Biochemist: The target is a DUF7661 domain-containing protein from Gammaproteobacteria, and the binder is an antibody Fv, numbered sequentially along each chain.

Target: MTDNTSVRLDVFGRRITVVQGSDRWQAYYTSGDGKRRPVDGLVIPANRSEAEMIRYVADICHEWASPSHSEVVVLSESGPREEH

Starting design: VH: EVQLVESGGGLVQPGGSLRLSCATSGFDFSRGSMSWVRQPPGKALEWLGFITPELEGSTTEYSASVKGRFSISRDNSQSILYLQMNTLRAEDSATYYCARNSIGNKSFKYWGQGTSVTVSS VL: DIVMTQSPSSLAVSAGEKVTMSCKSSQSLLHDENEFNWLAWYQQKPGQSPKLLIYWASDRASGVPDRFTGSGSGTDFTLTINGVQAEDLAVYYCKQSYNGQTFGGGTKLELK

A model of the two together, with the target as the first chain:
Amino acid sequence: MTDNTSVRLDVFGRRITVVQGSDRWQAYYTSGDGKRRPVDGLVIPANRSEAEMIRYVADICHEWASPSHSEVVVLSESGPREEH
Amino acid sequence: EVQLVESGGGLVQPGGSLRLSCATSGFDFSRGSMSWVRQPPGKALEWLGFITPELEGSTTEYSASVKGRFSISRDNSQSILYLQMNTLRAEDSATYYCARNSIGNKSFKYWGQGTSVTVSS
Amino acid sequence: DIVMTQSPSSLAVSAGEKVTMSCKSSQSLLHDENEFNWLAWYQQKPGQSPKLLIYWASDRASGVPDRFTGSGSGTDFTLTINGVQAEDLAVYYCKQSYNGQTFGGGTKLELK
Repeated sequence: MTDNTSVRLDVFGRRITVVQGSDRWQAYYTSGDGKRRPVDGLVIPANRSEAEMIRYVADICHEWASPSHSEVVVLSESGPREEH
Repeated sequence: EVQLVESGGGLVQPGGSLRLSCATSGFDFSRGSMSWVRQPPGKALEWLGFITPELEGSTTEYSASVKGRFSISRDNSQSILYLQMNTLRAEDSATYYCARNSIGNKSFKYWGQGTSVTVSS
Repeated sequence: DIVMTQSPSSLAVSAGEKVTMSCKSSQSLLHDENEFNWLAWYQQKPGQSPKLLIYWASDRASGVPDRFTGSGSGTDFTLTINGVQAEDLAVYYCKQSYNGQTFGGGTKLELK
């Protein structure tokens, strides 16, 4: 309930953290300085599973892709929600 | 094909008001962040502000030079971006461009052709 | 406020030459963990709207010829045109988007 799912992604070479909220997944550029910078225009519907969210991110951010950075890769495990 | 077409420019007296329009087509306007940028004759480009998509709350941010005098709005049903300019000054004379923000990098891939505003007595 | 300084203000070249131009910011534009910079380059030909060339300091926008290369990090950035063509004659602007958005003053590229 209070354990928000947070997933670190490598999105075609860019490190992004997505956090599941009540209205949507919120995407931020991963940062070590505590400063949150949202990924402008990356609007992810709340009712996406983690796998669906990753595919959505890949689709929206497809112009970021390059031959050396052709995939979206999970860098950290999402925190488990309460066991179902 | 993406198109952005500004209109509404013209001659206006200092202290006056003017509303610019940016008609768009060829993309899903409701999902794009949009910016206004101006360029005085013979001078550099100046970003004025932007407005986020509806799902991000249609929030706005303005440069210090225009904050409090200009406001940005959007009509998603007609795919039109607006710039309301109030309390105009001579230094607001410029060509005004609308631009679509690219996803995530705040760059402007698509620009209109511009509309000219002249503020003089 | 972040100040963007471009140099030189103008330069003249012959077709086929390699050109470099500088853009310096008063603060670092580096996103610390992602190792990209909040810096873009735009081309504006006479009488035309600006055109995006480079974003994140070094990523070429789609449709931009590979003779255009962006480089640099932090506070010092360079746009390189490798083999200038007649259609490249324009004013080039850098822009930061780290905090607000600020264009540089431009570098005008002219034909000798």

Where does it sit?

Structural biologist: Across the target's strands and loops, beside a helix. Every structure and outcome here is computed, with no experiment behind it.

Biochemist: Do VL aspartate 32 to serine, glutamate 33 to glutamine and asparagine 34 to lysine strengthen, weaken or preserve predicted binding?

Structural biologist: They weaken it greatly, leaving no reliable pose. Removing Asp32 should ease repulsion from target Asp33, but Glu33 and Asn34 hydrogen-bond to the target's backbone at Arg15, Thr30 and Gly32. Lysine may also be unwelcome beside target Arg14 and Arg15.

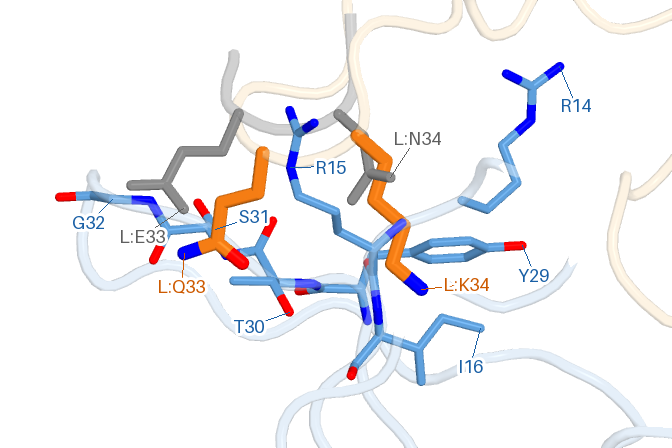
VL glutamate 33 to glutamine and asparagine 34 to lysine, overlaid on the earlier pose near target Arg15 and Thr30, with old side chains gray, new ones orange and the target blue. These views use one predicted model apiece and draw its polar contacts as dashes; a bond that most other predictions lack is treated as absent in the text.

Biochemist: Is modelled binding worse or better with VL tryptophan 56 to phenylalanine?

Structural biologist: Worse, and the pose becomes uncertain. Tryptophan lies against target Arg14 and Trp64, which a smaller side chain may struggle to span.

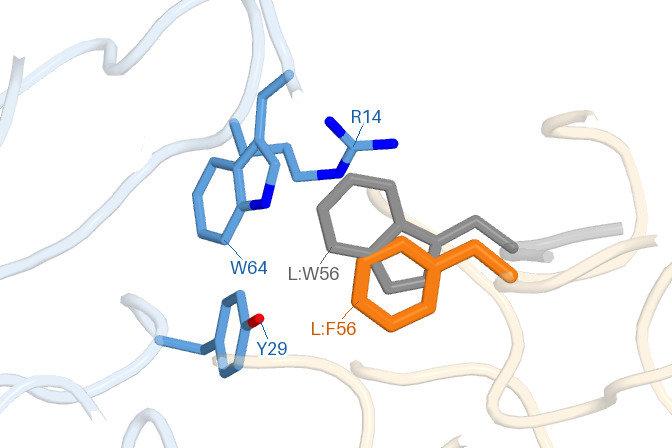
VL tryptophan 56 to phenylalanine, with target Arg14, Tyr29 and Trp64.

Biochemist: Do VH serine 33 to histidine and VL phenylalanine 36 to tyrosine make it stickier?

Structural biologist: No, less sticky in the prediction, with no clear placement. Serine hydrogen-bonds to target Asp40, and phenylalanine rests on target Arg14 and Tyr29. Either larger replacement could crowd its neighbors.

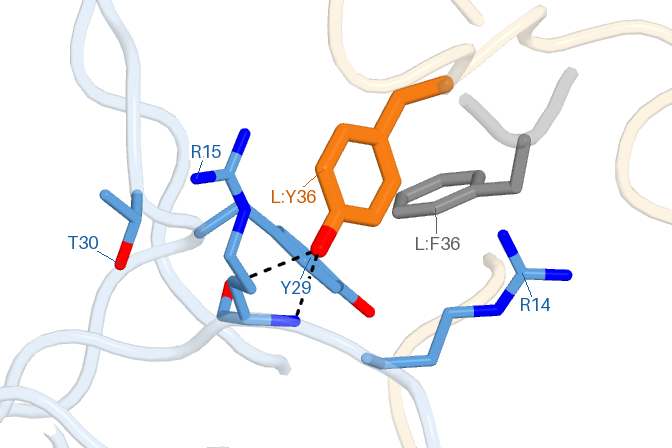
VL phenylalanine 36 to tyrosine, with target Arg14 and Tyr29.

Biochemist: With VL phenylalanine 36 to leucine and tryptophan 38 to phenylalanine, is the mutant a stronger or weaker predicted binder?

Structural biologist: Stronger, making it the best design so far. Leu36 gives up target Arg14 but keeps Tyr29, while Phe38 retains Tyr29 and Arg37. VH Lys106 now meets target Asp40 as VH Ser33 lets go, and VL Ser97's backbone bonds to Arg37. Smaller hydrophobic groups may let the loops settle better.

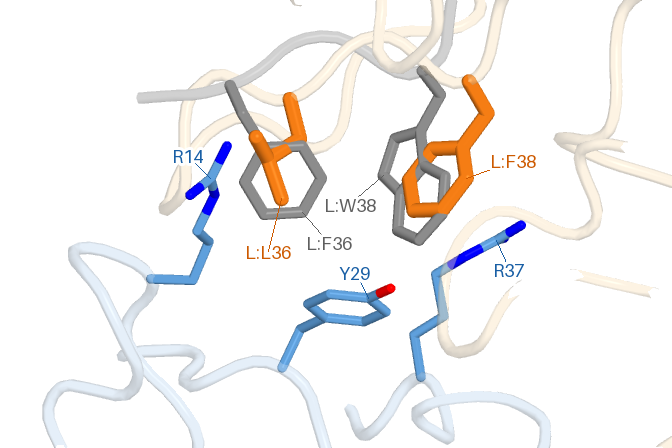
VL phenylalanine 36 to leucine and tryptophan 38 to phenylalanine, with target Arg14, Tyr29 and Arg37.

Biochemist: On that background, what's your estimate for VH glutamate 56 to serine, VH asparagine 105 to phenylalanine and VL tyrosine 98 to arginine?

Structural biologist: Much weaker binding, by this estimate, without a dependable pose. Glu56 bonds to target Gly41's backbone and contacts Val43, while Asn105 only grazes target Tyr29 and Trp64. Tyr98 lies against target Arg37, so arginine there could bring repulsion, though the mutations can't be separated.

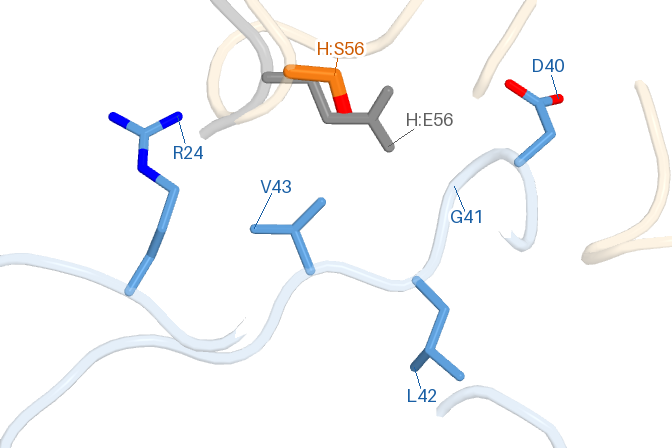
VH glutamate 56 to serine, with target Gly41 and Val43.

Biochemist: Is predicted binding worse or better with VL tryptophan 56 to aspartate and tyrosine 98 to valine?

Structural biologist: Worse. Asp56 forms a salt bridge with target Arg14 but abandons Trp64, and Val98 loses both the packing and the backbone hydrogen bond to target Arg37. The new charge pairing apparently can't repay the loss of two aromatic surfaces.

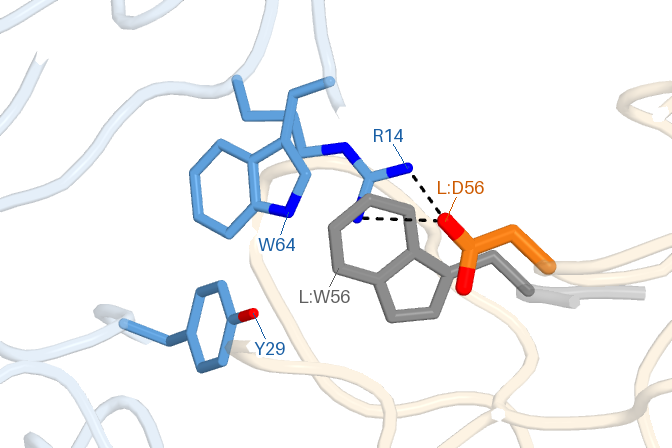
VL tryptophan 56 to aspartate, with target Arg14 and Trp64.

Biochemist: Is it stickier with VH arginine 31 to tyrosine, VH tyrosine 110 to phenylalanine and VL aspartate 59 to tyrosine?

Structural biologist: No, the model makes it less sticky. Salt bridges disappear from VH Arg31 to target Asp59 and from VL Asp59 to target Arg14. Tyr31 merely brushes the target, Tyr59 leans on Arg14, and position 110 loses its faint touch on target Glu63. The missing charge pairs are the likely cost.

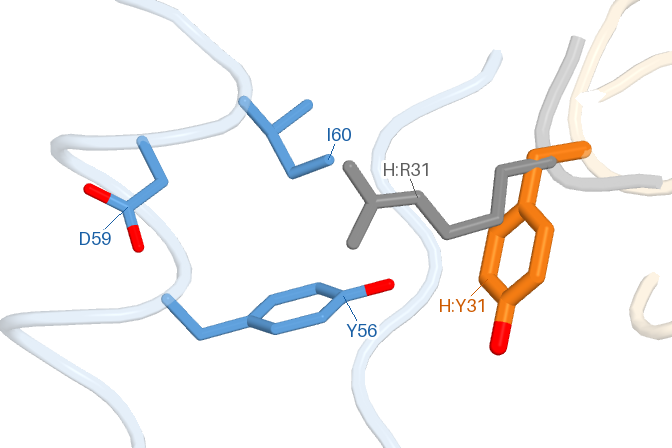
VH arginine 31 to tyrosine, with target Tyr56, Asp59 and Ile60.

Biochemist: Do VL leucine 36 to phenylalanine, tyrosine 55 to serine and tyrosine 98 to tryptophan give a stronger or weaker binder?

Structural biologist: A stronger one, as computed, and it becomes the best design so far. Phe36 regains target Arg14, framework position 55 loses a marginal contact with target Glu63, and Trp98 holds target Arg37 as tyrosine did. Its broader ring may suit arginine's flat, charged end, but the contacts don't single out a cause.

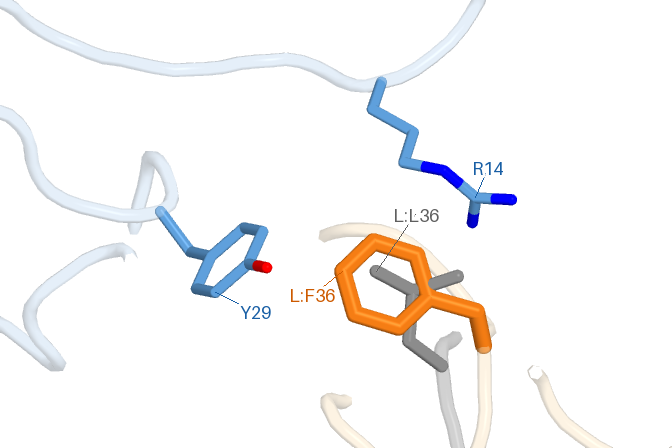
VL leucine 36 to phenylalanine, with target Arg14 and Tyr29.

Biochemist: From there, does VL phenylalanine 36 to leucine alone strengthen, weaken or preserve binding?

Structural biologist: It strengthens it, by this estimate, and we carry it forward. Leucine again keeps target Tyr29 and releases Arg14, while VL His31 gains target Ser31 and Arg37, perhaps because the loop has more room. This suggests the previous gain comes from Ser55, Trp98 or both.

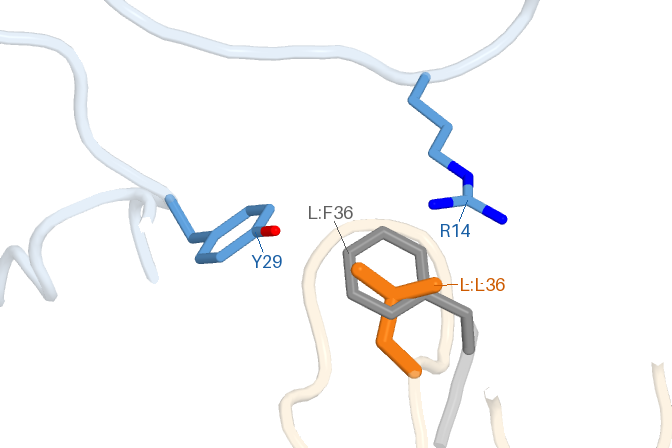
VL phenylalanine 36 to leucine, with target Arg14 and Tyr29.

Biochemist: Is modelled binding worse or better with VH glycine 104 to valine?

Structural biologist: Far worse, with no trustworthy pose. Glycine's backbone hydrogen-bonds to target Tyr29 and to the backbone of Asp40. Such a close approach probably leaves little room for a side chain.

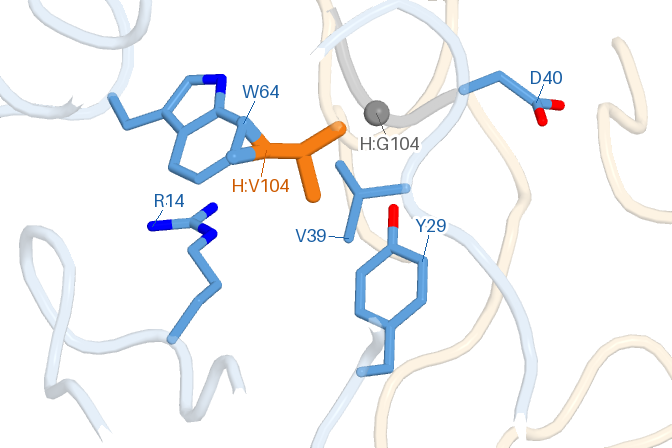
VH glycine 104 to valine, with target Tyr29, Asp40 and Trp64.

Biochemist: Does VH glycine 104 to alanine make it stickier?

Structural biologist: No, it's predicted to be far less sticky. Both hydrogen bonds survive and the methyl touches target Trp64, but VH Ile103 loses its backbone bond to Trp64. Even a methyl seems to disturb the fit, although the contacts hardly explain so large a drop.

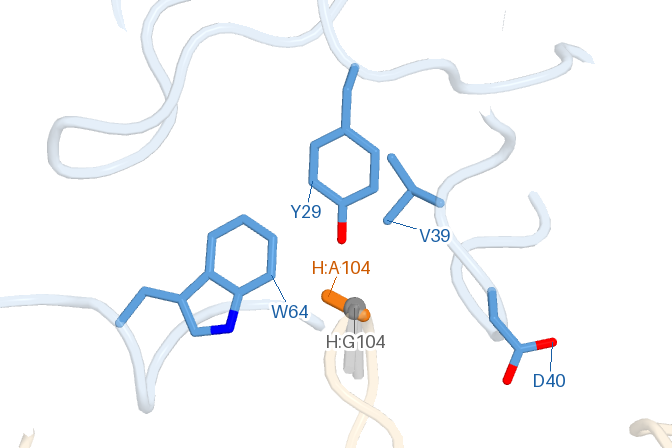
VH glycine 104 to alanine, with target Tyr29, Asp40 and Trp64.

Biochemist: Stronger or weaker with VH lysine 109 to histidine, VH tyrosine 110 to methionine and VL glutamate 33 to lysine?

Structural biologist: A much weaker predicted binder, with its placement unresolved. Tyr110 contributes little contact, but Lys109 pairs with target Glu63, and Glu33 now pairs with target Arg8. Largely neutralizing one charge and reversing the other plausibly breaks both salt bridges.

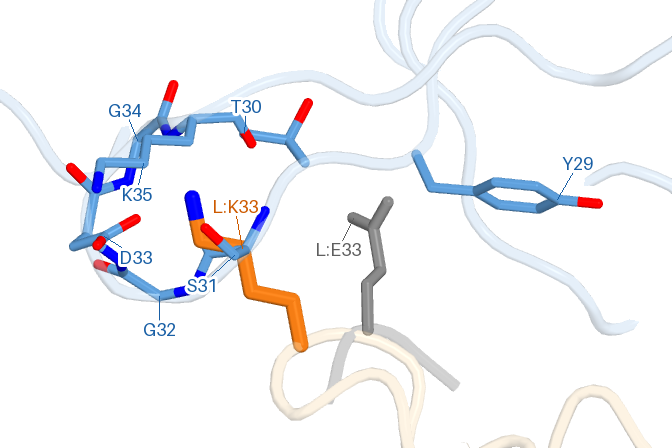
VL glutamate 33 to lysine, overlaid on the earlier pose near target Tyr29, Thr30 and Ser31.

Biochemist: What do you estimate for VL glutamate 33 to aspartate and asparagine 34 to tryptophan?

Structural biologist: A large loss in predicted binding, and no credible pose. Aspartate keeps the charge but may fall short of target Arg8 and Thr30. Tryptophan puts bulk where asparagine tucks against target Arg14 and bonds to Arg15's backbone.

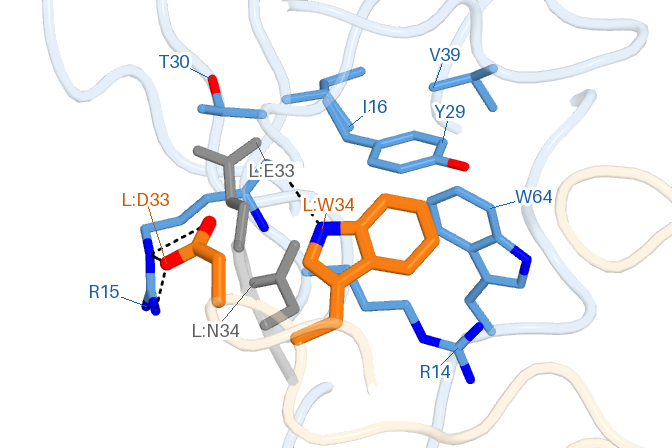
VL glutamate 33 to aspartate and asparagine 34 to tryptophan, with target Arg14, Arg15 and Thr30.

Biochemist: Is computed binding worse or better with VH isoleucine 103 to tyrosine?

Structural biologist: Worse. Tyrosine still contacts target Gly41 and Ile60, but the backbone bond to Trp64 goes. VH Arg31 also trades its salt bridge with target Asp59 for a hydrogen bond to Tyr56, suggesting that the ring displaces its neighbors.

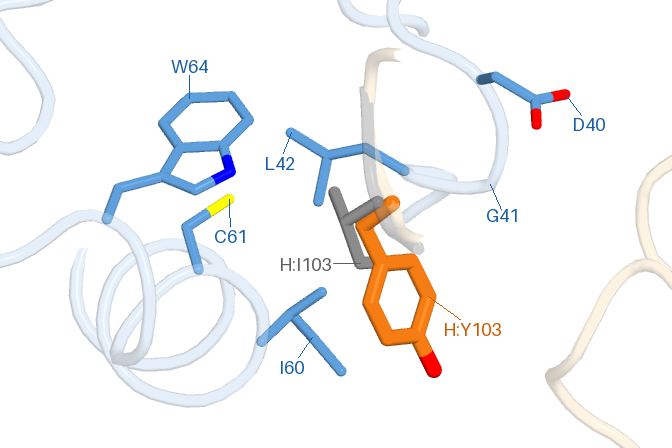
VH isoleucine 103 to tyrosine, with target Gly41, Ile60 and Trp64.

Biochemist: Is it stickier with VH glycine 104 to tyrosine, VH tyrosine 110 to phenylalanine and VL tryptophan 98 to asparagine?

Structural biologist: No, far less sticky by prediction, and no pose is convincing. Asparagine removes the ring against target Arg37, and position 110 is peripheral. Given the alanine and valine mutants, crowding at 104 could be enough by itself.

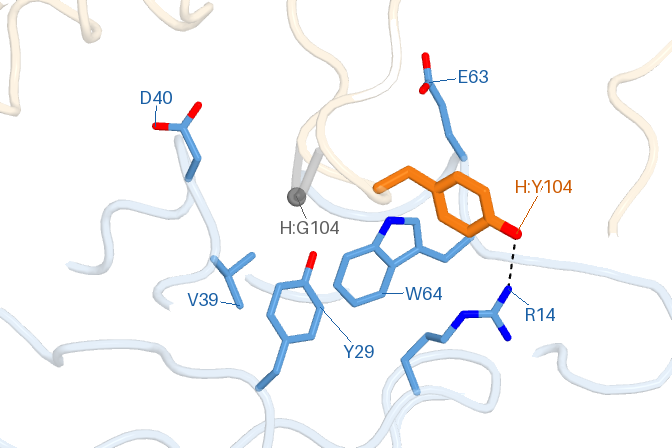
VH glycine 104 to tyrosine, with target Tyr29, Asp40 and Trp64.

Biochemist: Which design is best overall?

Structural biologist: The one carrying VL Leu36, Phe38, Ser55 and Trp98, with VH unchanged. It's predicted to bind far better than the start, through a confidently modelled interface.

Final design: VH: EVQLVESGGGLVQPGGSLRLSCATSGFDFSRGSMSWVRQPPGKALEWLGFITPELEGSTTEYSASVKGRFSISRDNSQSILYLQMNTLRAEDSATYYCARNSIGNKSFKYWGQGTSVTVSS VL: DIVMTQSPSSLAVSAGEKVTMSCKSSQSLLHDENELNFLAWYQQKPGQSPKLLISWASDRASGVPDRFTGSGSGTDFTLTINGVQAEDLAVYYCKQSWNGQTFGGGTKLELK

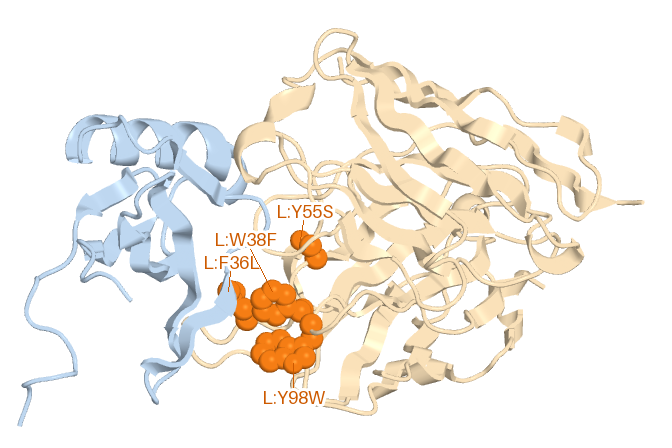
The final complex, with the target pale blue, the binder pale orange and the mutated side chains as orange spheres.

Biochemist: So what does this target want?

Structural biologist: The predictions favor glycine at VH 104, with its backbone against target Tyr29 and Asp40, and isoleucine at VH 103 against Ile60. On VL they favor leucine at 36 beside Tyr29 and tryptophan at 56 beside Arg14. With evidence only from combined mutations, they also favor VL Phe38 and Trp98 against Arg37, and VL Glu33 and Asn34 bonding to the target's backbone.

Complementary charges surround these contacts: VH Arg31, Lys106 and Lys109 meet target Asp59, Asp40 and Glu63, while VL Glu33 and Asp59 meet target Arg8 and Arg14. The predictions argue against dropping such pairs, placing positive charges beside the target's arginines, shrinking VL 56, or adding bulk at VH 103 and especially 104.